The target is large ribosomal subunit protein eL31 from Bilateria: MAKPKGERKGKSAINEVVTREYTVNLHKRLHGVGFKKRAPRAIKEIRKFAEKQMGTPDVRVDTRLNKFLWSKGVRNVPFRVRVRLSRRRNDDEDSAHKLFTLVTYVPVASIKGLQTENVDASQE

The starting binder is a nanobody, numbered sequentially along its chain like the target: EVQLVESGGGLVQPGGSLRLSCAASGYTVSDFYDGWYRQAPGKGREFVAAILDGGSTGYADSVKGRFTISRDNSKNTVYLQMNSLRAEDTAVYYCAAFDLDDDDLDYWGQGTQVTVSS

Predicted starting complex, target first:
Amino acid sequence: MAKPKGERKGKSAINEVVTREYTVNLHKRLHGVGFKKRAPRAIKEIRKFAEKQMGTPDVRVDTRLNKFLWSKGVRNVPFRVRVRLSRRRNDDEDSAHKLFTLVTYVPVASIKGLQTENVDASQE
Amino acid sequence: EVQLVESGGGLVQPGGSLRLSCAASGYTVSDFYDGWYRQAPGKGREFVAAILDGGSTGYADSVKGRFTISRDNSKNTVYLQMNSLRAEDTAVYYCAAFDLDDDDLDYWGQGTQVTVSS
Repeated sequence: MAKPKGERKGKSAINEVVTREYTVNLHKRLHGVGFKKRAPRAIKEIRKFAEKQMGTPDVRVDTRLNKFLWSKGVRNVPFRVRVRLSRRRNDDEDSAHKLFTLVTYVPVASIKGLQTENVDASQE
Repeated sequence: EVQLVESGGGLVQPGGSLRLSCAASGYTVSDFYDGWYRQAPGKGREFVAAILDGGSTGYADSVKGRFTISRDNSKNTVYLQMNSLRAEDTAVYYCAAFDLDDDDLDYWGQGTQVTVSS
């Protein structure tokens, strides 16, 4: 009897909605990348990182994060960036994926000493 | 074989506009990073604009607010709308397609001349 699993409400679906903050080391991830490709590669690396951490192929990079990564031109990408990864339900029924991950920029005065933190998923 | 064919260059007065096109074949524009670079006489190639497979765009500071990159996936074509042109925009403009994961996999067009003359 192959009854599709219905969506469950409550805490048992914690993997579906989660928010975490990470510091991404772009300097390391861009090692050896040609100067003409560094900012675009940084965005690709951020998307790959988010997909790996959150398990969703649908990754959306927030406009402020994009602006920050391009802020010093194509070649001079900031060494590190603090990001917030938020896995959310996709309200668009036309989407190929039920979940997506939004990557947002977390402005910090200093990145040194920041660690990965799990932000409470019950909040937006 | 990958081919990139630029068009739309020419002579224009300062303050004028041009639209460059880059027709791509042999690859799908949404699978690569696509961009525009330019080279003025006696200078190296410099970045102008890029559009990534997710639709994010980036611009050199010197062209922000004046140039717009776009892509038409149905025509496999990348565009650069250049407004408010200045003498310092004079250069050969190249479209390029890059595999972001492989520095050795770069494709370049032949270039199209843009001349902004006062």

Nothing here is measured in the laboratory: all structures and effects on binding are computed predictions.

With D106F, in CDR3, the binder is predicted to bind about as well as the starting design, which remains the baseline. The aspartate forms salt bridges with target K36 and K37, whereas the phenylalanine finds no lasting partner, and binder L100 also loses its side-chain contact with target R41. Other binder residues hold both lysines, which may make these bridges dispensable.

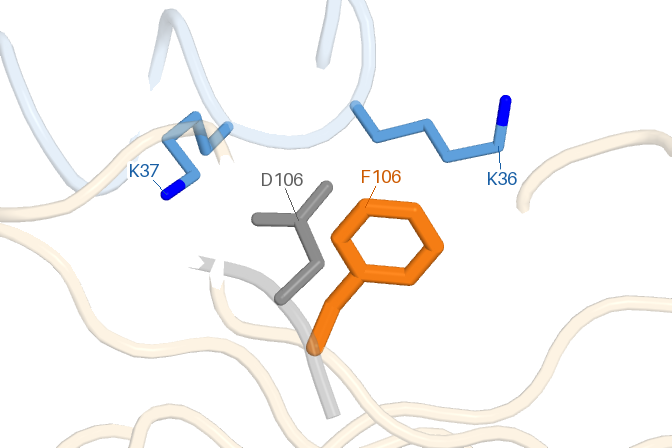
D106F beside target K36 and K37, with the old side chain in gray, the new one in orange and target residues in blue. The close-ups each come from a single predicted structure, whose polar contacts are dashed; only those that persist from model to model count as bonds in the text.

D103M, also in CDR3, appears neutral for predicted binding and is not kept. A salt bridge with target K37 gives way to a backbone hydrogen bond with that residue and a nonpolar contact with target V33, while binder L100 again loses its packing against target R41. The gains and losses plausibly cancel.

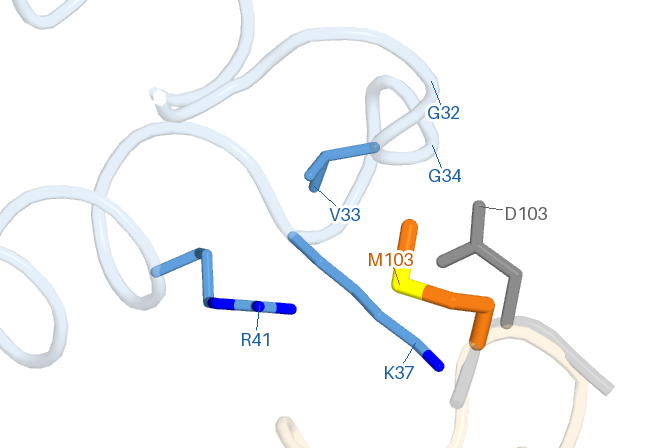
D103M with target G32, V33, G34, K37 and R41.

The candidate Y33S+S56D+L105A far outperforms the baseline in predicted binding and replaces it. In CDR2, S56 only grazes target I43 and N66, but D56 rests against I43 and forms a salt bridge with target R47. Binder D53 meanwhile switches its bridge from R47 to target K44. In CDR1, serine gives up the tyrosine's hydrogen bond to the target K36 backbone and its packing against K37, retaining just a light touch on P40. In CDR3, A105 loses a marginal contact with target K37. Pairing both basic residues of the target helix with acids is an attractive explanation, but no single change can be credited.

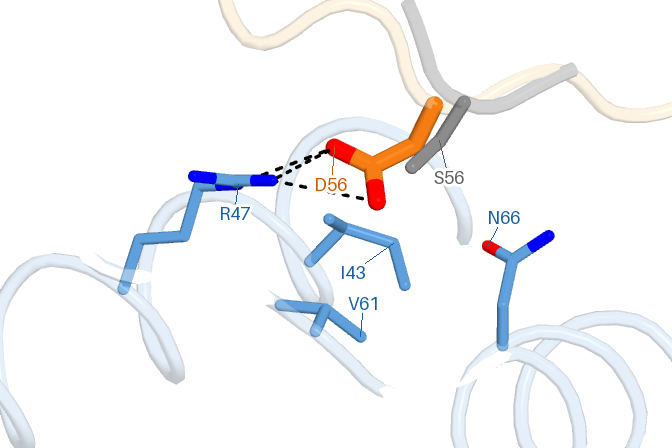
S56D with target I43, R47, V61 and N66.

Relative to this new baseline, D56F+G58F+D106E sharply lowers predicted affinity and is discarded. The candidate cannot be placed reliably on the target, so its contacts are unknown. It removes the acid that pairs with target R47, adds a ring where binder G58 lies close to target W70, and lengthens the acid that pairs with target K37. Lost charge pairing and crowding are both possible causes.

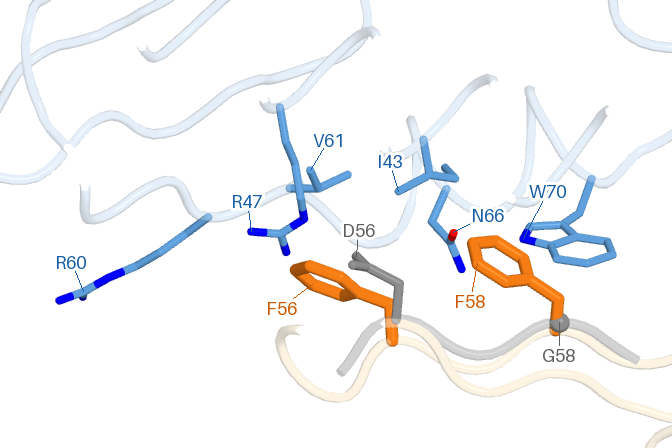
D56F and G58F laid onto the earlier design's pose, with target I43, R47, R60, V61, N66 and W70.

With V29S+S33Y+L52I in place, the binder is expected to hold the target much as before, and the baseline stands. The restored tyrosine regains its contacts with target K36, K37 and P40. Isoleucine at CDR2 position 52 covers target P40 and I43 as leucine does, and CDR1 position 29 makes no persistent contact either way. Elsewhere there are trades: binder D99 and D101 gain polar links, while binder Y37, D53 and L100 each lose an interaction.

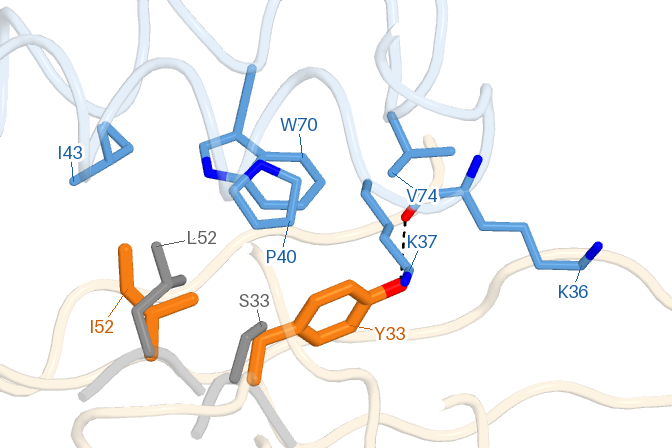
L52I and S33Y with target K36, K37, P40, I43, W70 and V74.

The change F98L, in CDR3, is predicted to stabilize binding and joins the baseline. Phenylalanine here lies against target K37 alone, whereas leucine reaches both K36 and K37, and binder D99 gains a backbone hydrogen bond to K37. The smaller, branched side chain may fit better along the nonpolar stems of these lysines. The gain comes even though binder D53 loses its bridge to target K44, and binder D101 loses its packing against K44 and its bridge to target K48.

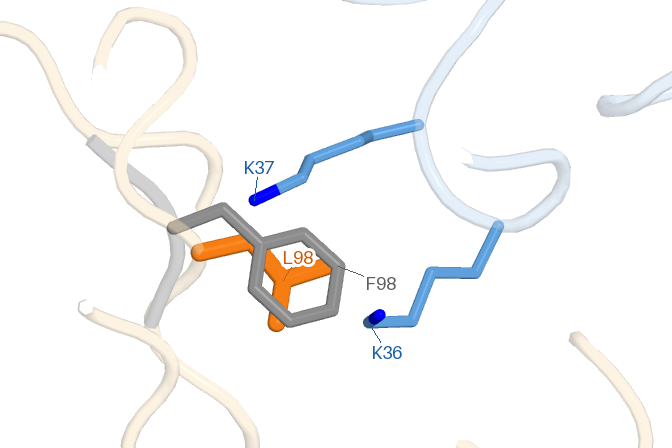
F98L with target K36 and K37.

As for L52M, the binder ends up with weaker predicted binding, so leucine stays. Methionine still covers target P40 and I43 and even extends to W70, but binder D56 loses its contact with target I43 and its salt bridge to R47. The longer side chain may shift CDR2 enough to cost more than the added contact is worth.

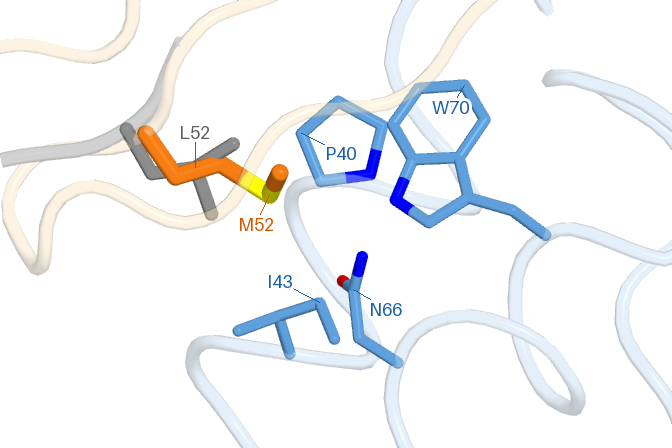
L52M with target P40, I43, N66 and W70.

S33Y, now on its own, seems to hurt predicted binding badly and is dropped. Serine sits against target P40, whereas the tyrosine lies against target K44, without the contacts to K36 and K37 it makes in earlier designs. Those designs accommodate it with F98 as a neighbor in the interface, so the penalty probably depends on the surrounding residues rather than on bulk alone.

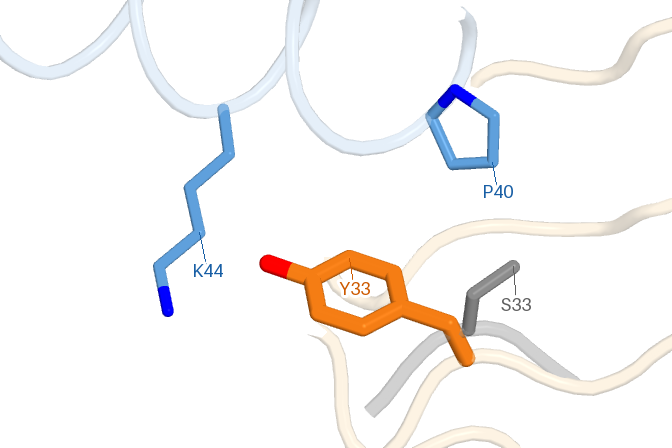
S33Y with target P40 and K44.

L52A falls far short of the baseline in predicted binding and is set aside. Alanine is too short to keep leucine's contacts with target P40 and I43. New polar links appear, from binder D53, G54 and D101 to target K44, R47 and K48 respectively, yet they do not compensate. Covering this nonpolar patch of the helix appears to matter more than adding exposed salt bridges.

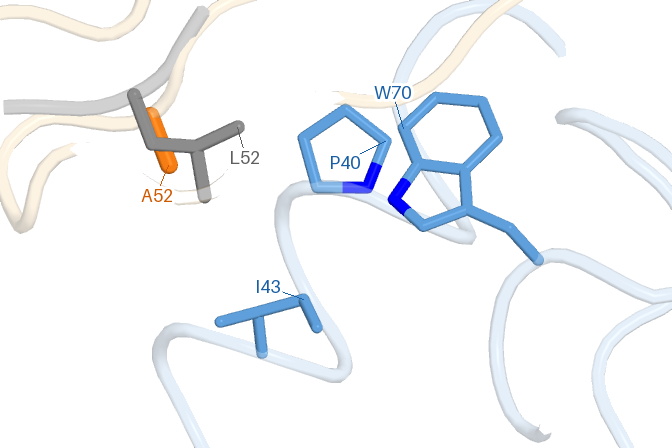
L52A with target P40, I43 and W70.

Against the same baseline, G58D in CDR2 greatly reduces predicted affinity and is not retained. Glycine just brushes target W70, and with aspartate no dependable binding arrangement emerges. There may be little room for a side chain here, or the backbone may need glycine. Either reading fits the earlier candidate containing G58F.

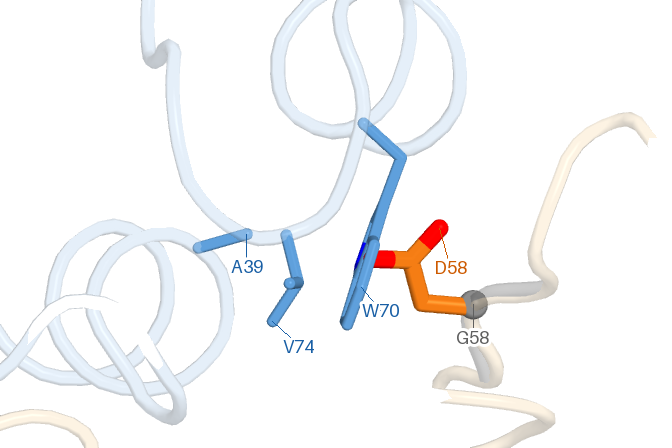
G58D laid onto the earlier design's pose, with target A39, W70 and V74.

Once T57Y is introduced in CDR2, the binder is predicted to hold the target more loosely, so threonine remains. Both residues make the same backbone hydrogen bond to target N66, and the contacts do not explain the loss.

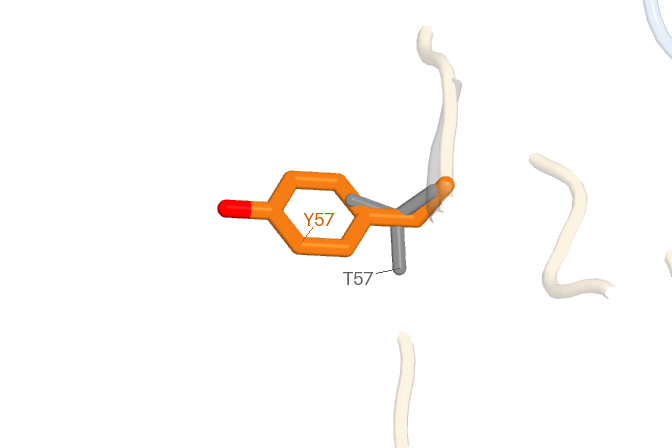
T57Y, with no target residue close enough to be drawn.

The combination D31M+L98Y+D103E is predicted to destabilize binding strongly and is rejected. In CDR1, D31 lies against target K44 and forms a salt bridge with it, and methionine does neither. Y98 keeps the contact with target K37 but loses K36, echoing phenylalanine, while E103 preserves the bridge to K37. Binder D53 and D101 recover contacts with target K44 and, for D101, K48. The losses at positions 31 and 98 are the likelier causes, though neither is isolated.

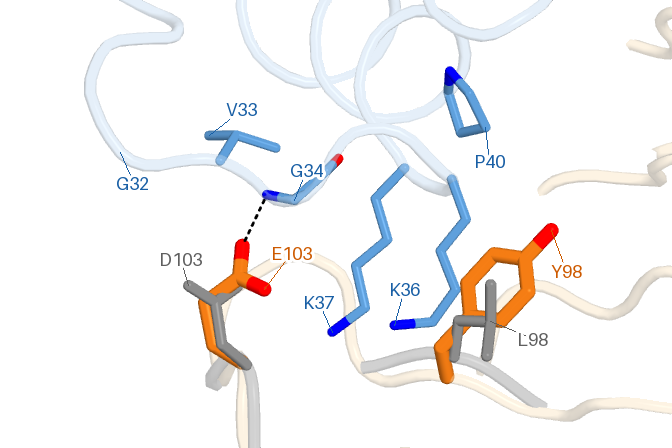
D103E and L98Y with target G32, V33, G34, K36, K37 and P40.

With D102Q in CDR3, the binder ends up with about the same predicted affinity, and the baseline is unchanged. A faint contact with target K37 becomes a backbone hydrogen bond. Such a bond needs no particular side chain, and the negative charge here appears unnecessary.

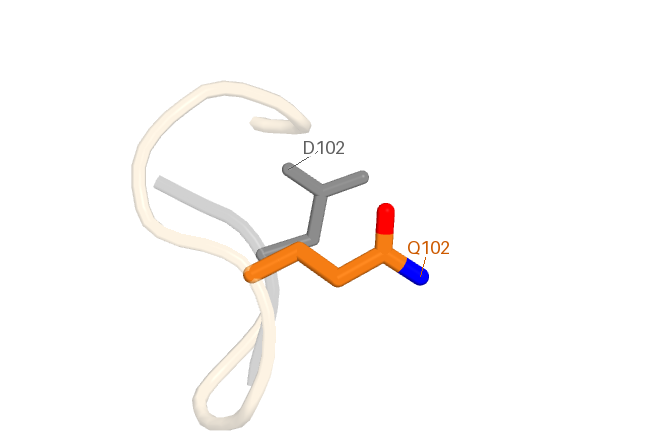
D102Q, with no target residue close enough to be drawn.

S33K+L98I+D106Y appears very damaging to predicted binding and is not carried forward. The position of this candidate on the target is too uncertain to assign contacts. It brings a positive charge to the site beside target P40, reshapes the side chain lying against target K36 and K37, and removes an acid that bridges both lysines. Repulsion from this basic surface is plausible, but the three effects cannot be separated.

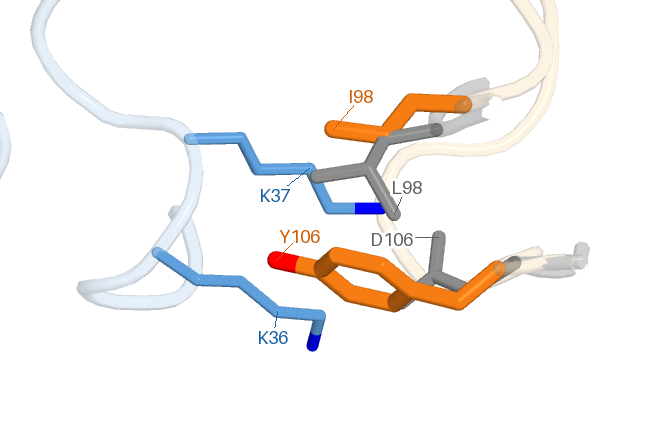
D106Y and L98I laid onto the earlier design's pose, with target K36 and K37.

V29S, taken alone, outperforms the baseline in predicted binding and becomes part of it. Neither valine nor serine keeps contact with the target, so the contacts offer no explanation. An indirect effect on the shape of CDR1 is conceivable. The same change is part of an earlier neutral combination, which shows how little a group reveals about its members.

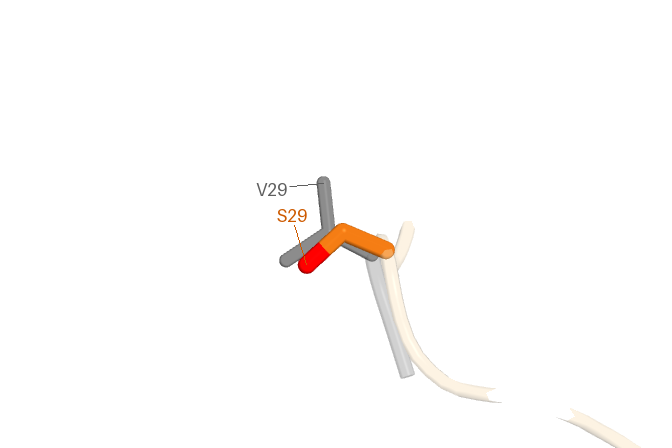
V29S, with no target residue close enough to be drawn.

Compared with the updated baseline, S33N+G54I+L100F lowers predicted affinity steeply and is abandoned. No trustworthy complex is obtained. All three changes add bulk: at S33 beside target P40, at G54 in CDR2 near target R47, and at L100 in CDR3, which nestles among target K37, P40 and K44 and makes a backbone hydrogen bond to R41. Crowding at any of them could be responsible.

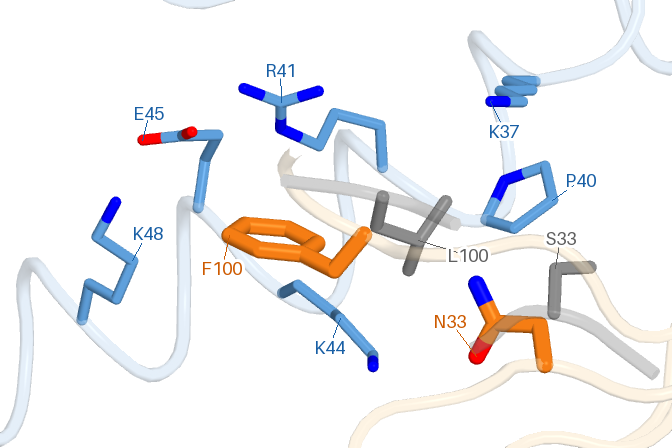
L100F and S33N laid onto the earlier design's pose, with target K37, P40, R41, K44, E45 and K48.

Carrying D56K, the binder is expected to bind less tightly, so aspartate is kept. Lysine gives up target I43 and the salt bridge to R47, instead hydrogen bonding to target T63 and the V61 backbone and leaning on N66. Binder D31 and D106 also lose packing against target K44 and K36, respectively. The new bonds apparently cannot replace a complementary charge beside R47.

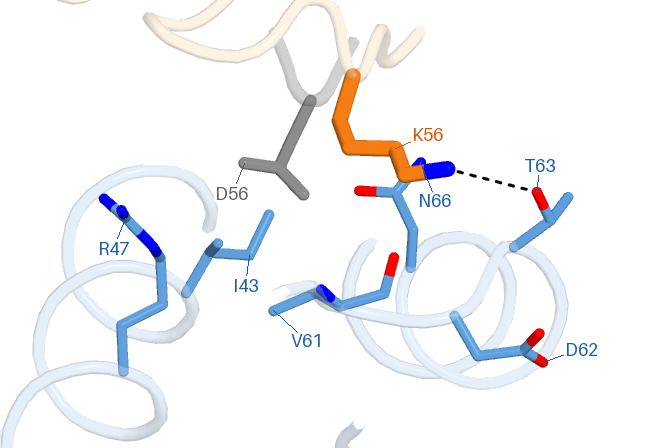
D56K with target I43, R47, V61, D62, T63 and N66.

The change Y59F, in CDR2, is predicted to be neutral for binding and is not adopted. Both rings only skim target W70, so the tyrosine hydroxyl seems to contribute little.

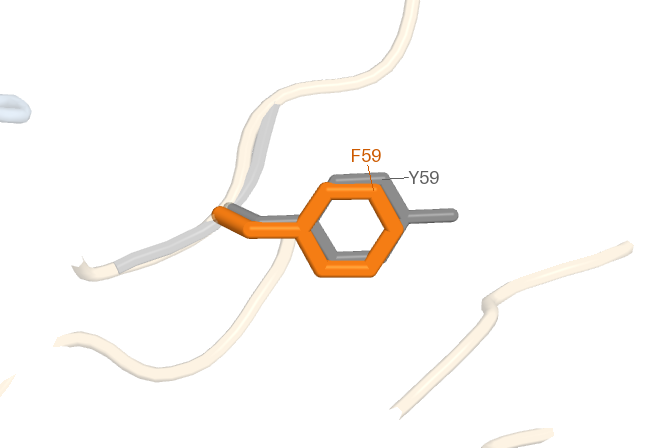
Y59F, with no target residue close enough to be drawn.

The best design carries V29S+Y33S+S56D+F98L+L105A, has a confidently modelled interface and is predicted to bind far better than the starting nanobody: EVQLVESGGGLVQPGGSLRLSCAASGYTSSDFSDGWYRQAPGKGREFVAAILDGGDTGYADSVKGRFTISRDNSKNTVYLQMNSLRAEDTAVYYCAALDLDDDDADYWGQGTQVTVSS

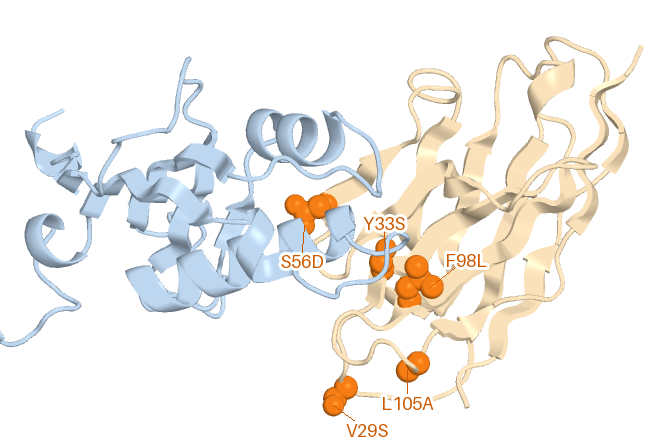
The whole final complex, with the target in pale blue, the binder in pale orange and side chains that differ from the start as orange spheres.

The predictions favor a binder that covers this target's nonpolar surfaces with well-fitting side chains and meets its positive charges with selected acids. Binder position 52 needs a branched hydrophobic residue over target P40 and I43: leucine serves, and isoleucine is tolerated in one combination. Leucine is also preferred at position 98, against target K36 and K37, and L100 fills the space among target K37, P40 and K44. The framework contributes too, with binder Y37 and W108 on target K36 and binder F47 on target W70 and V74, a tryptophan also touched by A50 of CDR2. These residues are never varied, so their importance is inferred from contacts alone.

Among the acids, binder D56 opposite target R47 has the clearest support, while binder D31 and D101 pair with target K44. The charges at binder positions 102, 103 and 106 each appear expendable in the backgrounds examined. The predictions also favor serine at position 29, serine at 33 alongside L98, threonine at 57 and glycine at 58. They argue against shortening or lengthening the side chain at 52, a positive charge at 56, an aromatic ring at 57 or 98, and tyrosine at 33 once L98 is present. Extra salt bridges do not, in these predictions, make up for a poorer fit at the center of the interface.